The target was the COX assembly mitochondrial protein from Sporidiobolaceae, or possibly one domain of it. Its site was a largely helical surface with a mix of aromatic, aliphatic and polar side chains. All structures and binding outcomes described here came from computation, and none was measured.

Target sequence: MSRFALSRKEEEAIVALCKTEAIRACQADVANFSACAQGRTVSVAWRCREQFRAMQACMKPHMSEEKIDAAKRRFFQEGGLPKPAPSASTTPS

Starting minibinder, 69 residues: PSMKEELKEFARQLLSKMGLDKKIDDYVSRVERAFDDNPGDPKKIMEKLRPVFREMLADVNAMYKRDDQ

Backbone model:
Amino acid sequence: MSRFALSRKEEEAIVALCKTEAIRACQADVANFSACAQGRTVSVAWRCREQFRAMQACMKPHMSEEKIDAAKRRFFQEGGLPKPAPSASTTPS
Amino acid sequence: PSMKEELKEFARQLLSKMGLDKKIDDYVSRVERAFDDNPGDPKKIMEKLRPVFREMLADVNAMYKRDDQ
């Protein structure tokens, strides 16, 4: 009997929630990329590459091993998939 | 690094960052086929790529807007 093992689906869902939190935390950079991408198709890959790089750089620390591990611990403590954390606008950096 | 490989990697990274991992194989394969089915025809390649990128960017936009909920 596995008492503490995550299924593959459970790990994928936890990572997906972390990505959702990263998008929320990096909303300004995601919006900049989306605005640049408006009206473009293939050209987005080079015309918006700076906006894309900025978005990736913002999201990288939100997808750290520490953040994913914390989400896994919450999953075990709460007996289910964690809810996205609320936006924190005043947290010191 | 060919244009084909650059566009495949861009699609991979974009879809991964936006949480659309289950769609990566489909979009990357469609990019690859646009090049492989039309060798030496850059005009036709671009015609095949436009709908792929249009659909991919629409999925990305939907993920971004959904996160406001």
């Amino acid at each position: 009997m596995s008492r503490f093992a995550l299924s593959r689906k459970e790990e994928e869902a936890i990572v997906a929630l972390c990505k959702t939190e990263a998008i929320r935390a990096c909303q300004a950079d995601v919006a900049n990329f989306s605005a640049c991408a408006q009206g473009r198709t293939v050209s987005v890959a080079w015309r918006c590459r700076e906006q894309f790089r900025a978005m990736q750089a913002c999201m990288k620390p939100h997808m750290s091993e520490e953040k994913i591990d914390a989400a896994k611990r919450r999953f075990f403590q709460e007996g289910g998939l964690p809810k996205p954390a609320p936006s924190a606008s005043t947290t010191p950096s | 690094p060919s244009m084909k490989e650059e566009l495949k990697e861009f699609a991979r990274q974009l879809l991964s960052k936006m949480g659309l991992d289950k769609k990566i194989d489909d979009y990357v394969s469609r990019v690859e086929r646009a090049f492989d089915d039309n060798p030496g025809d850059p005009k036709k390649i671009m015609e095949k790529l436009r709908p792929v990128f249009r659909e991919m960017l629409a999925d990305v936009n939907a993920m971004y807007k959904r996160d406001d909920q």

In the starting model, the binder's first helix lay against target Phe33 and Phe52, while its third ran from target Thr41 and Val42 to target Ile23. Each variant carried one replacement and was compared with the parent, meaning the best design up to that point. Replacements were carried forward only where stated.

Leu14His, in the binder's first helix, was predicted to be severely damaging. Leucine had rested against target Phe33 and Phe52, whereas the histidine variant could not be placed on the target with confidence. A polar imidazole was probably a poor match for this aromatic patch, since burying it costs hydrogen bonds to water.

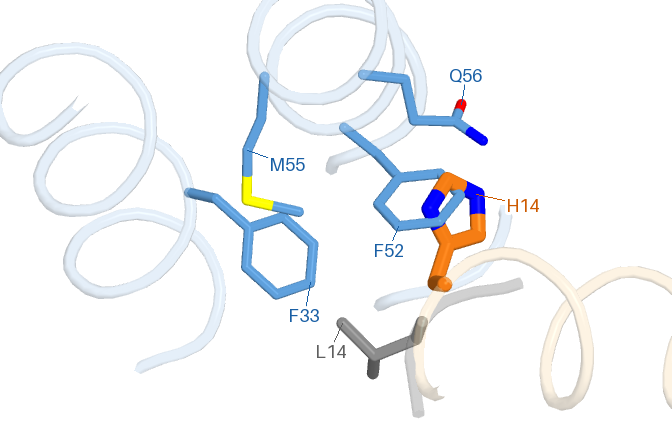
Leu14His laid onto the parent's pose, with the old side chain gray, the new one orange, and target Phe33, Phe52, Met55 and Gln56 blue. Each close-up shows one of several predicted models, with close polar atoms joined by dashes; the text counts only contacts that most of the models share.

Arg50Glu, in the binder's third helix, was predicted to be neutral. Both side chains touched target Thr41, which is uncharged, so the sign of the charge here seemed to matter little.

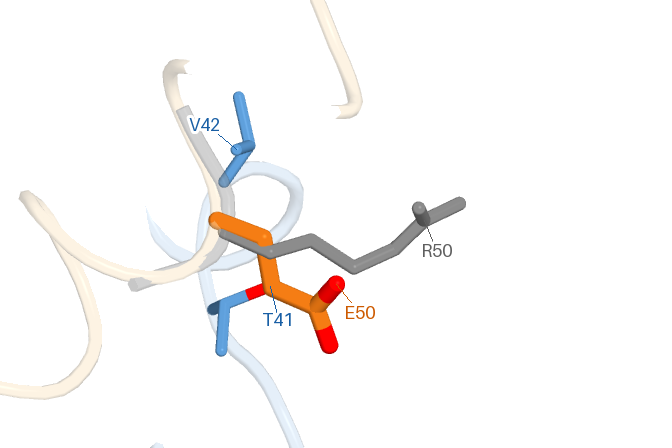
Binder Arg50Glu beside target Thr41 and Val42.

Predicted affinity held steady with Leu57Arg, further along the same helix. Leucine's nonpolar contacts with target Phe33 and Val44 gave way to hydrogen bonds from arginine to the backbone of target Ala37 and Arg40. One kind of interaction may have compensated for the other.

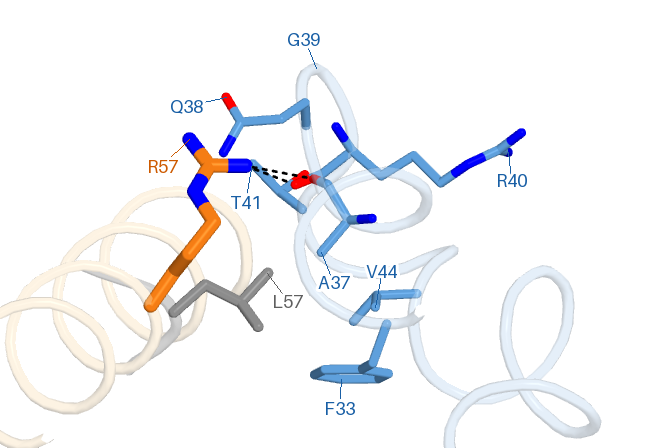
Binder Leu57Arg with target Phe33, Ala37, Arg40 and Val44.

With Asp68Leu, near the binder's C-terminus, predicted affinity rose. Aspartate had only grazed target Gln27, but leucine settled against target Ile23, Arg24 and Gln27. Arginine and glutamine have carbon-rich stems on which a nonpolar group can rest, and the added packing apparently outweighed a lost contact between binder Met18 and target Met55. This variant became the parent.

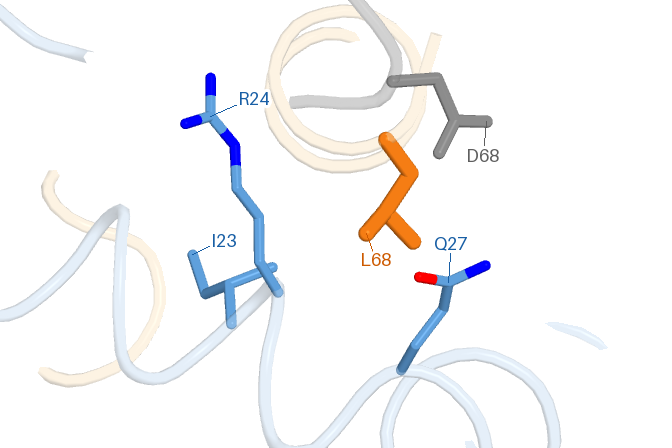
Binder Asp68Leu with target Ile23, Arg24 and Gln27.

Lys17Ala, in the binder's first helix, was predicted to be deleterious. Lysine had stretched along target Gln56 and Met59, while alanine scarcely reached target Lys19, Met55 and Met59. Binder Leu68 also lost contact with target Arg24. Gains elsewhere, including a hydrogen bond from binder Gln13 to target Gln56, seemingly did not make up for the missing side chain.

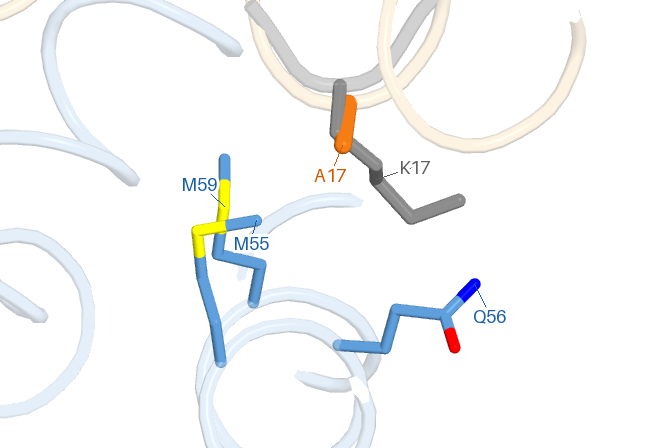
Binder Lys17Ala with target Met55, Gln56 and Met59.

Predicted affinity fell with the binder replacement Arg50Trp. In this parent, arginine only brushed target Thr41 and Val42, and tryptophan made fuller contact with Thr41. The contacts did not explain the decline, though a bulky, rigid ring may have been awkward at the edge of the interface.

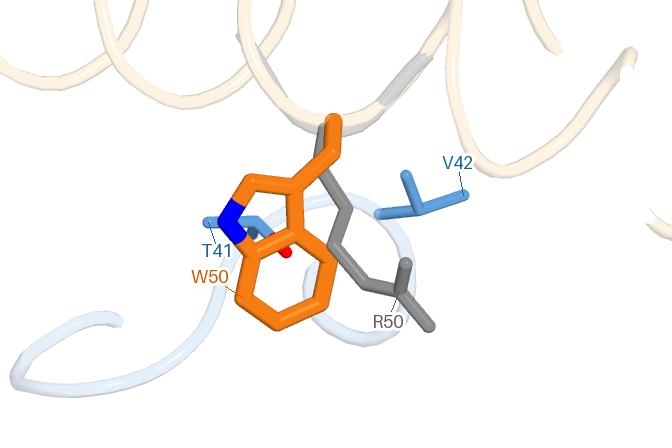
Binder Arg50Trp beside target Thr41 and Val42.

Leu14Phe, in the binder's first helix, was predicted to be damaging. Phenylalanine met target Phe33 and Phe52 as leucine had, but binder Phe10 lost target Phe33, and binder Tyr64 moved from target Ala31 and Ser34 toward Ile23. Although binder Met18 regained target Met55, the larger ring probably disturbed the overall fit. Hydrophobicity alone did not appear sufficient at this position.

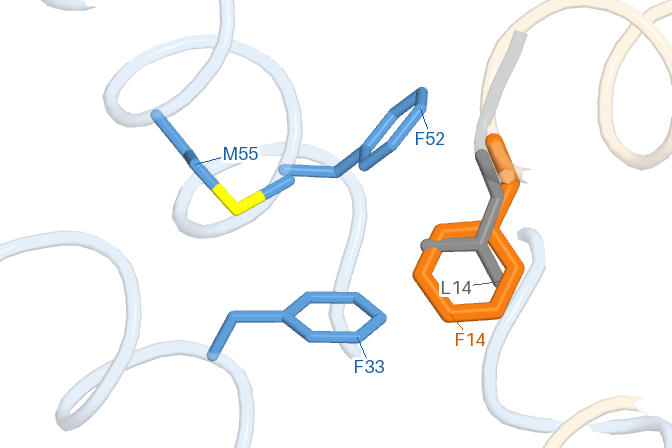
Binder Leu14Phe among target Phe33, Phe52 and Met55.

The binder replacement Leu57Tyr lowered predicted affinity. Tyrosine kept leucine's contact with target Val44 and also lay against target Thr41, hydrogen bonding to its backbone, while binder Asn61 gained a hydrogen bond to target Ser34. However, binder Phe53 came away from target Val44, and binder Leu68 from target Ile23. The ring may have cost more in displaced packing than its new bonds returned.

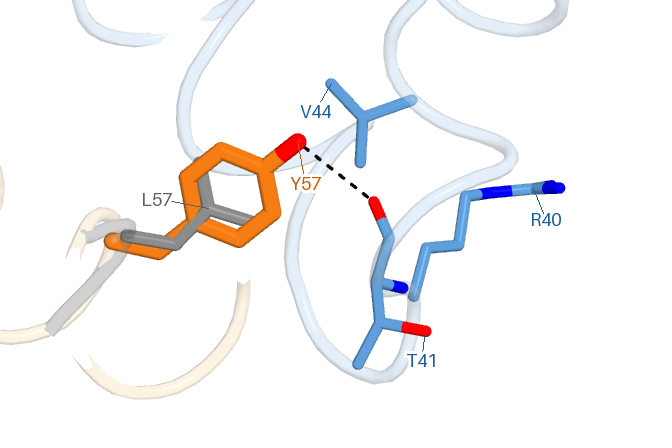
Binder Leu57Tyr with target Arg40, Thr41 and Val44.

Lys17Gln in the binder was predicted to be tolerated. Glutamine preserved lysine's contacts with target Gln56 and Met59 and added Met55. Elsewhere, binder Gln13 gained a hydrogen bond to target Gln56, and binder Lys22 lost a salt bridge to target Glu12. Read alongside the alanine variant, this suggested that position 17 needed reach more than charge.

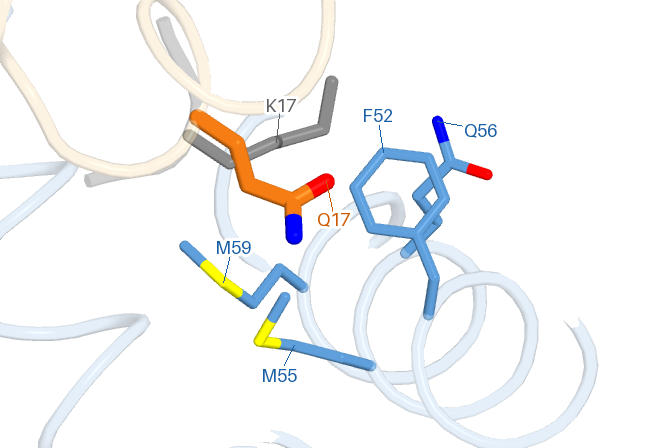
Binder Lys17Gln with target Phe52, Met55, Gln56 and Met59.

Predicted affinity fell steeply with Leu49His, in the binder's third helix. Both residues touched target Val42, so the contacts alone gave no explanation. Valine's side chain offers no hydrogen-bonding partner, and a polar ring held against it was plausibly costly.

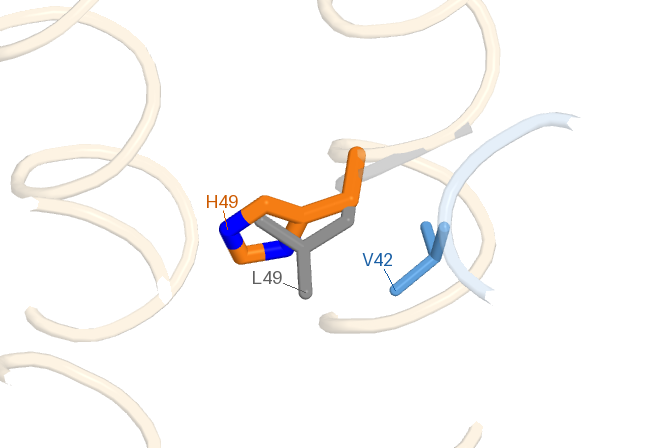
Binder Leu49His next to target Val42.

Asp67Ile, near the end of the same helix, was predicted to be strongly advantageous. Aspartate had touched target Ile23 and formed a backbone hydrogen bond with target Arg24. Isoleucine kept both interactions and also nestled against target Thr20 and Arg24. The gain likely came from covering more of the target helix without having to strip water from a carboxylate. This variant, which retained Leu68, became the parent.

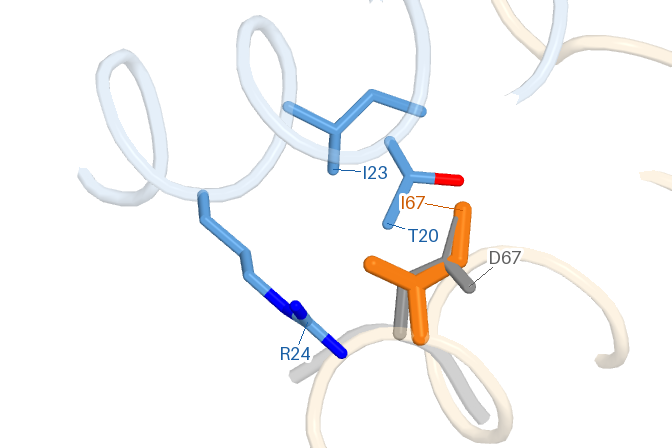
Binder Asp67Ile with target Thr20, Ile23 and Arg24.

Ser16Asp, in the binder's first helix, left predicted affinity essentially unchanged. The backbone hydrogen bond to target Lys19 persisted, and aspartate added a salt bridge to that lysine. Exposed ion pairs often contribute little because water already solvates both partners, which may have been the case here.

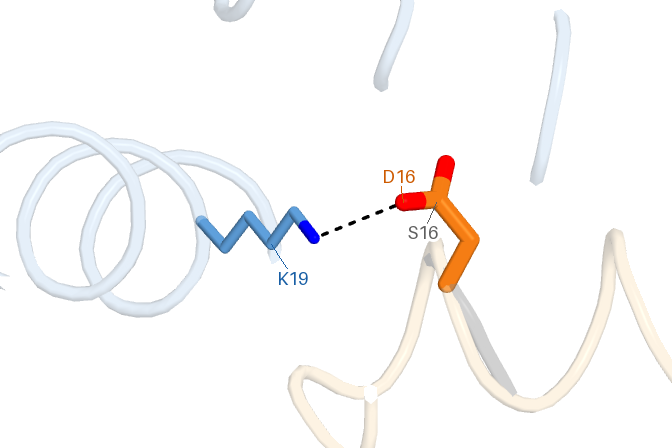
Binder Ser16Asp next to target Lys19.

The binder replacement Arg54Ala was predicted to be neutral. From the third helix, arginine had leaned on target Thr41, which alanine hardly reached. That contact was apparently dispensable.

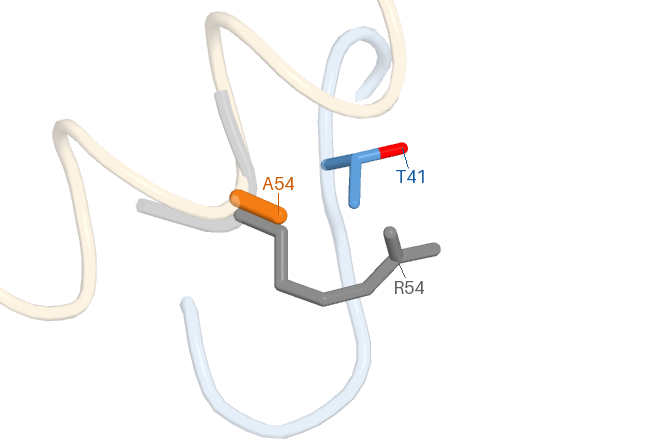
Binder Arg54Ala beside target Thr41.

Leu49Tyr in the binder was predicted to be highly deleterious. Tyrosine still touched target Val42, but binder Phe53 no longer did. Binder Met18 also lost target Val30, and binder Tyr64 traded target Ala31 for Ile23. Together with the histidine variant, this pointed to a space suited to an aliphatic side chain and unsuited to rings bearing polar groups.

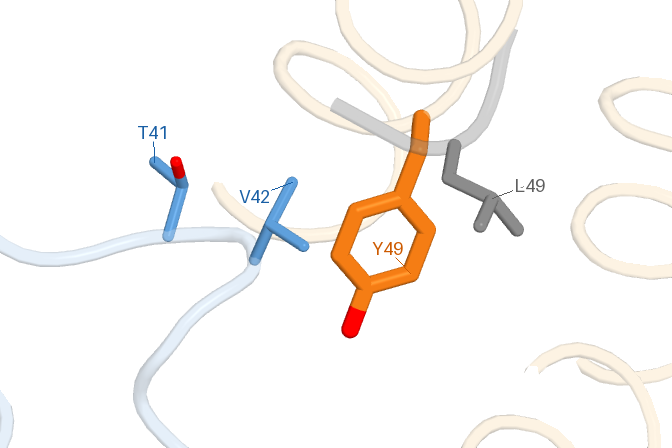
Binder Leu49Tyr with target Thr41 and Val42.

Predicted affinity stayed level with the binder replacement Arg54Lys. Lysine kept the charge but only skimmed target Thr41, where arginine had rested, and binder Met18 lost contact with target Val30. As with alanine, little seemed to depend on position 54.

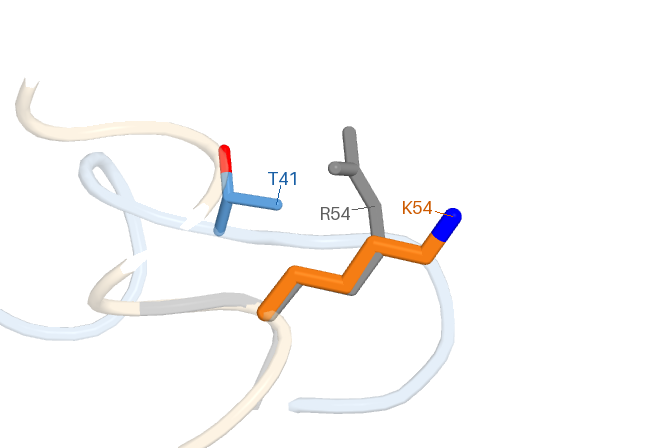
Binder Arg54Lys beside target Thr41.

Met46Ile, early in the binder's third helix, was predicted to be tolerated. Methionine had lain against target Val42, and the shorter, branched isoleucine made only a glancing contact. Binder Leu7, Leu49 and Phe53 probably covered that valine well enough.

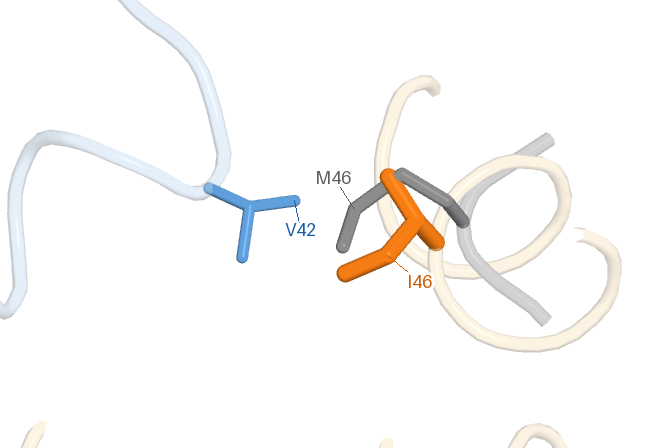
Binder Met46Ile next to target Val42.

The binder replacement Arg50Thr made no appreciable difference to predicted affinity. Threonine sat against target Thr41, in place of arginine's faint contacts with Thr41 and Val42. Position 50 thus appeared to accept polar side chains of varied length and charge.

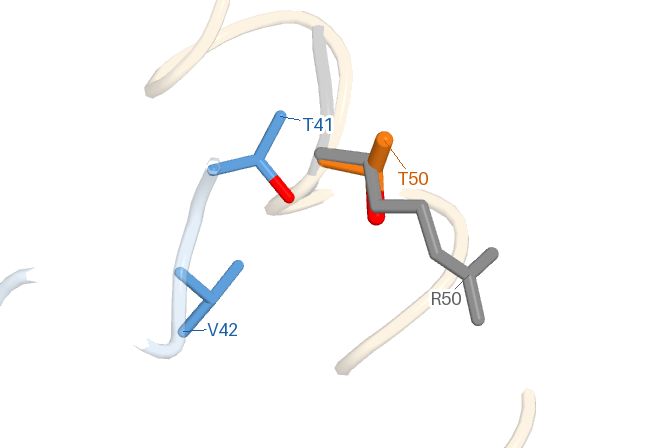
Binder Arg50Thr with target Thr41 and Val42.

Ile67Val in the binder was predicted to be neutral. Valine gave up isoleucine's packing against target Arg24 but kept the backbone hydrogen bond to it, along with the contacts to target Thr20 and Ile23. A smaller branched, nonpolar side chain seemed to suffice.

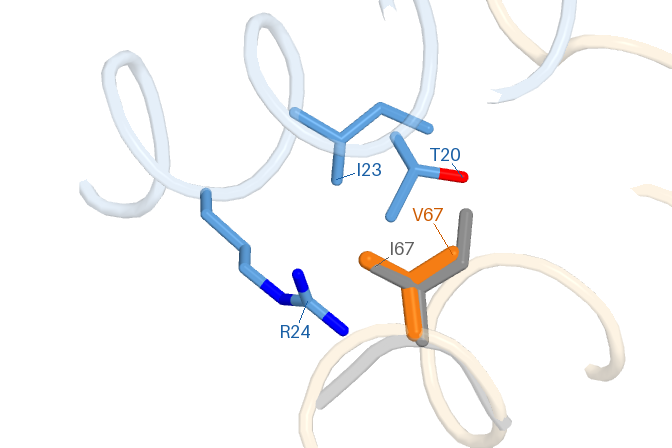
Binder Ile67Val with target Thr20, Ile23 and Arg24.

The best design overall carried Asp67Ile and Asp68Leu. Its predicted affinity was far above that of the starting design, and its interface was modelled with confidence.

Final sequence: PSMKEELKEFARQLLSKMGLDKKIDDYVSRVERAFDDNPGDPKKIMEKLRPVFREMLADVNAMYKRILQ

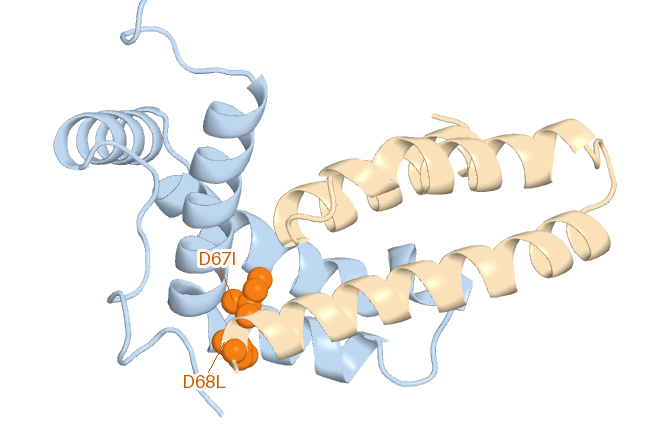
The whole final complex, with the target pale blue, the binder pale orange, and the Asp67Ile and Asp68Leu side chains as orange spheres.

Taken together, the predictions favored aliphatic side chains at three parts of this target: binder Leu14 against target Phe33 and Phe52, binder Leu49 against target Val42, and binder positions 67 and 68 along target Thr20, Ile23, Arg24 and Gln27. Isoleucine or valine suited position 67, and leucine suited 68. At binder position 17, they favored a side chain long enough to lie along target Gln56 and Met59, whether lysine or glutamine. Binder Phe10, Phe53 and Tyr64 also lined the modelled interface, but were never varied.

Binder positions 16, 46, 50, 54 and 57 each accepted at least one alternative, and extra hydrogen bonds or salt bridges did not by themselves raise predicted affinity. The predictions argued against alanine at 17, aspartate at 67 or 68, and every ring introduced at 14, 49, 50 or 57, most strongly histidine at 14 and histidine or tyrosine at 49.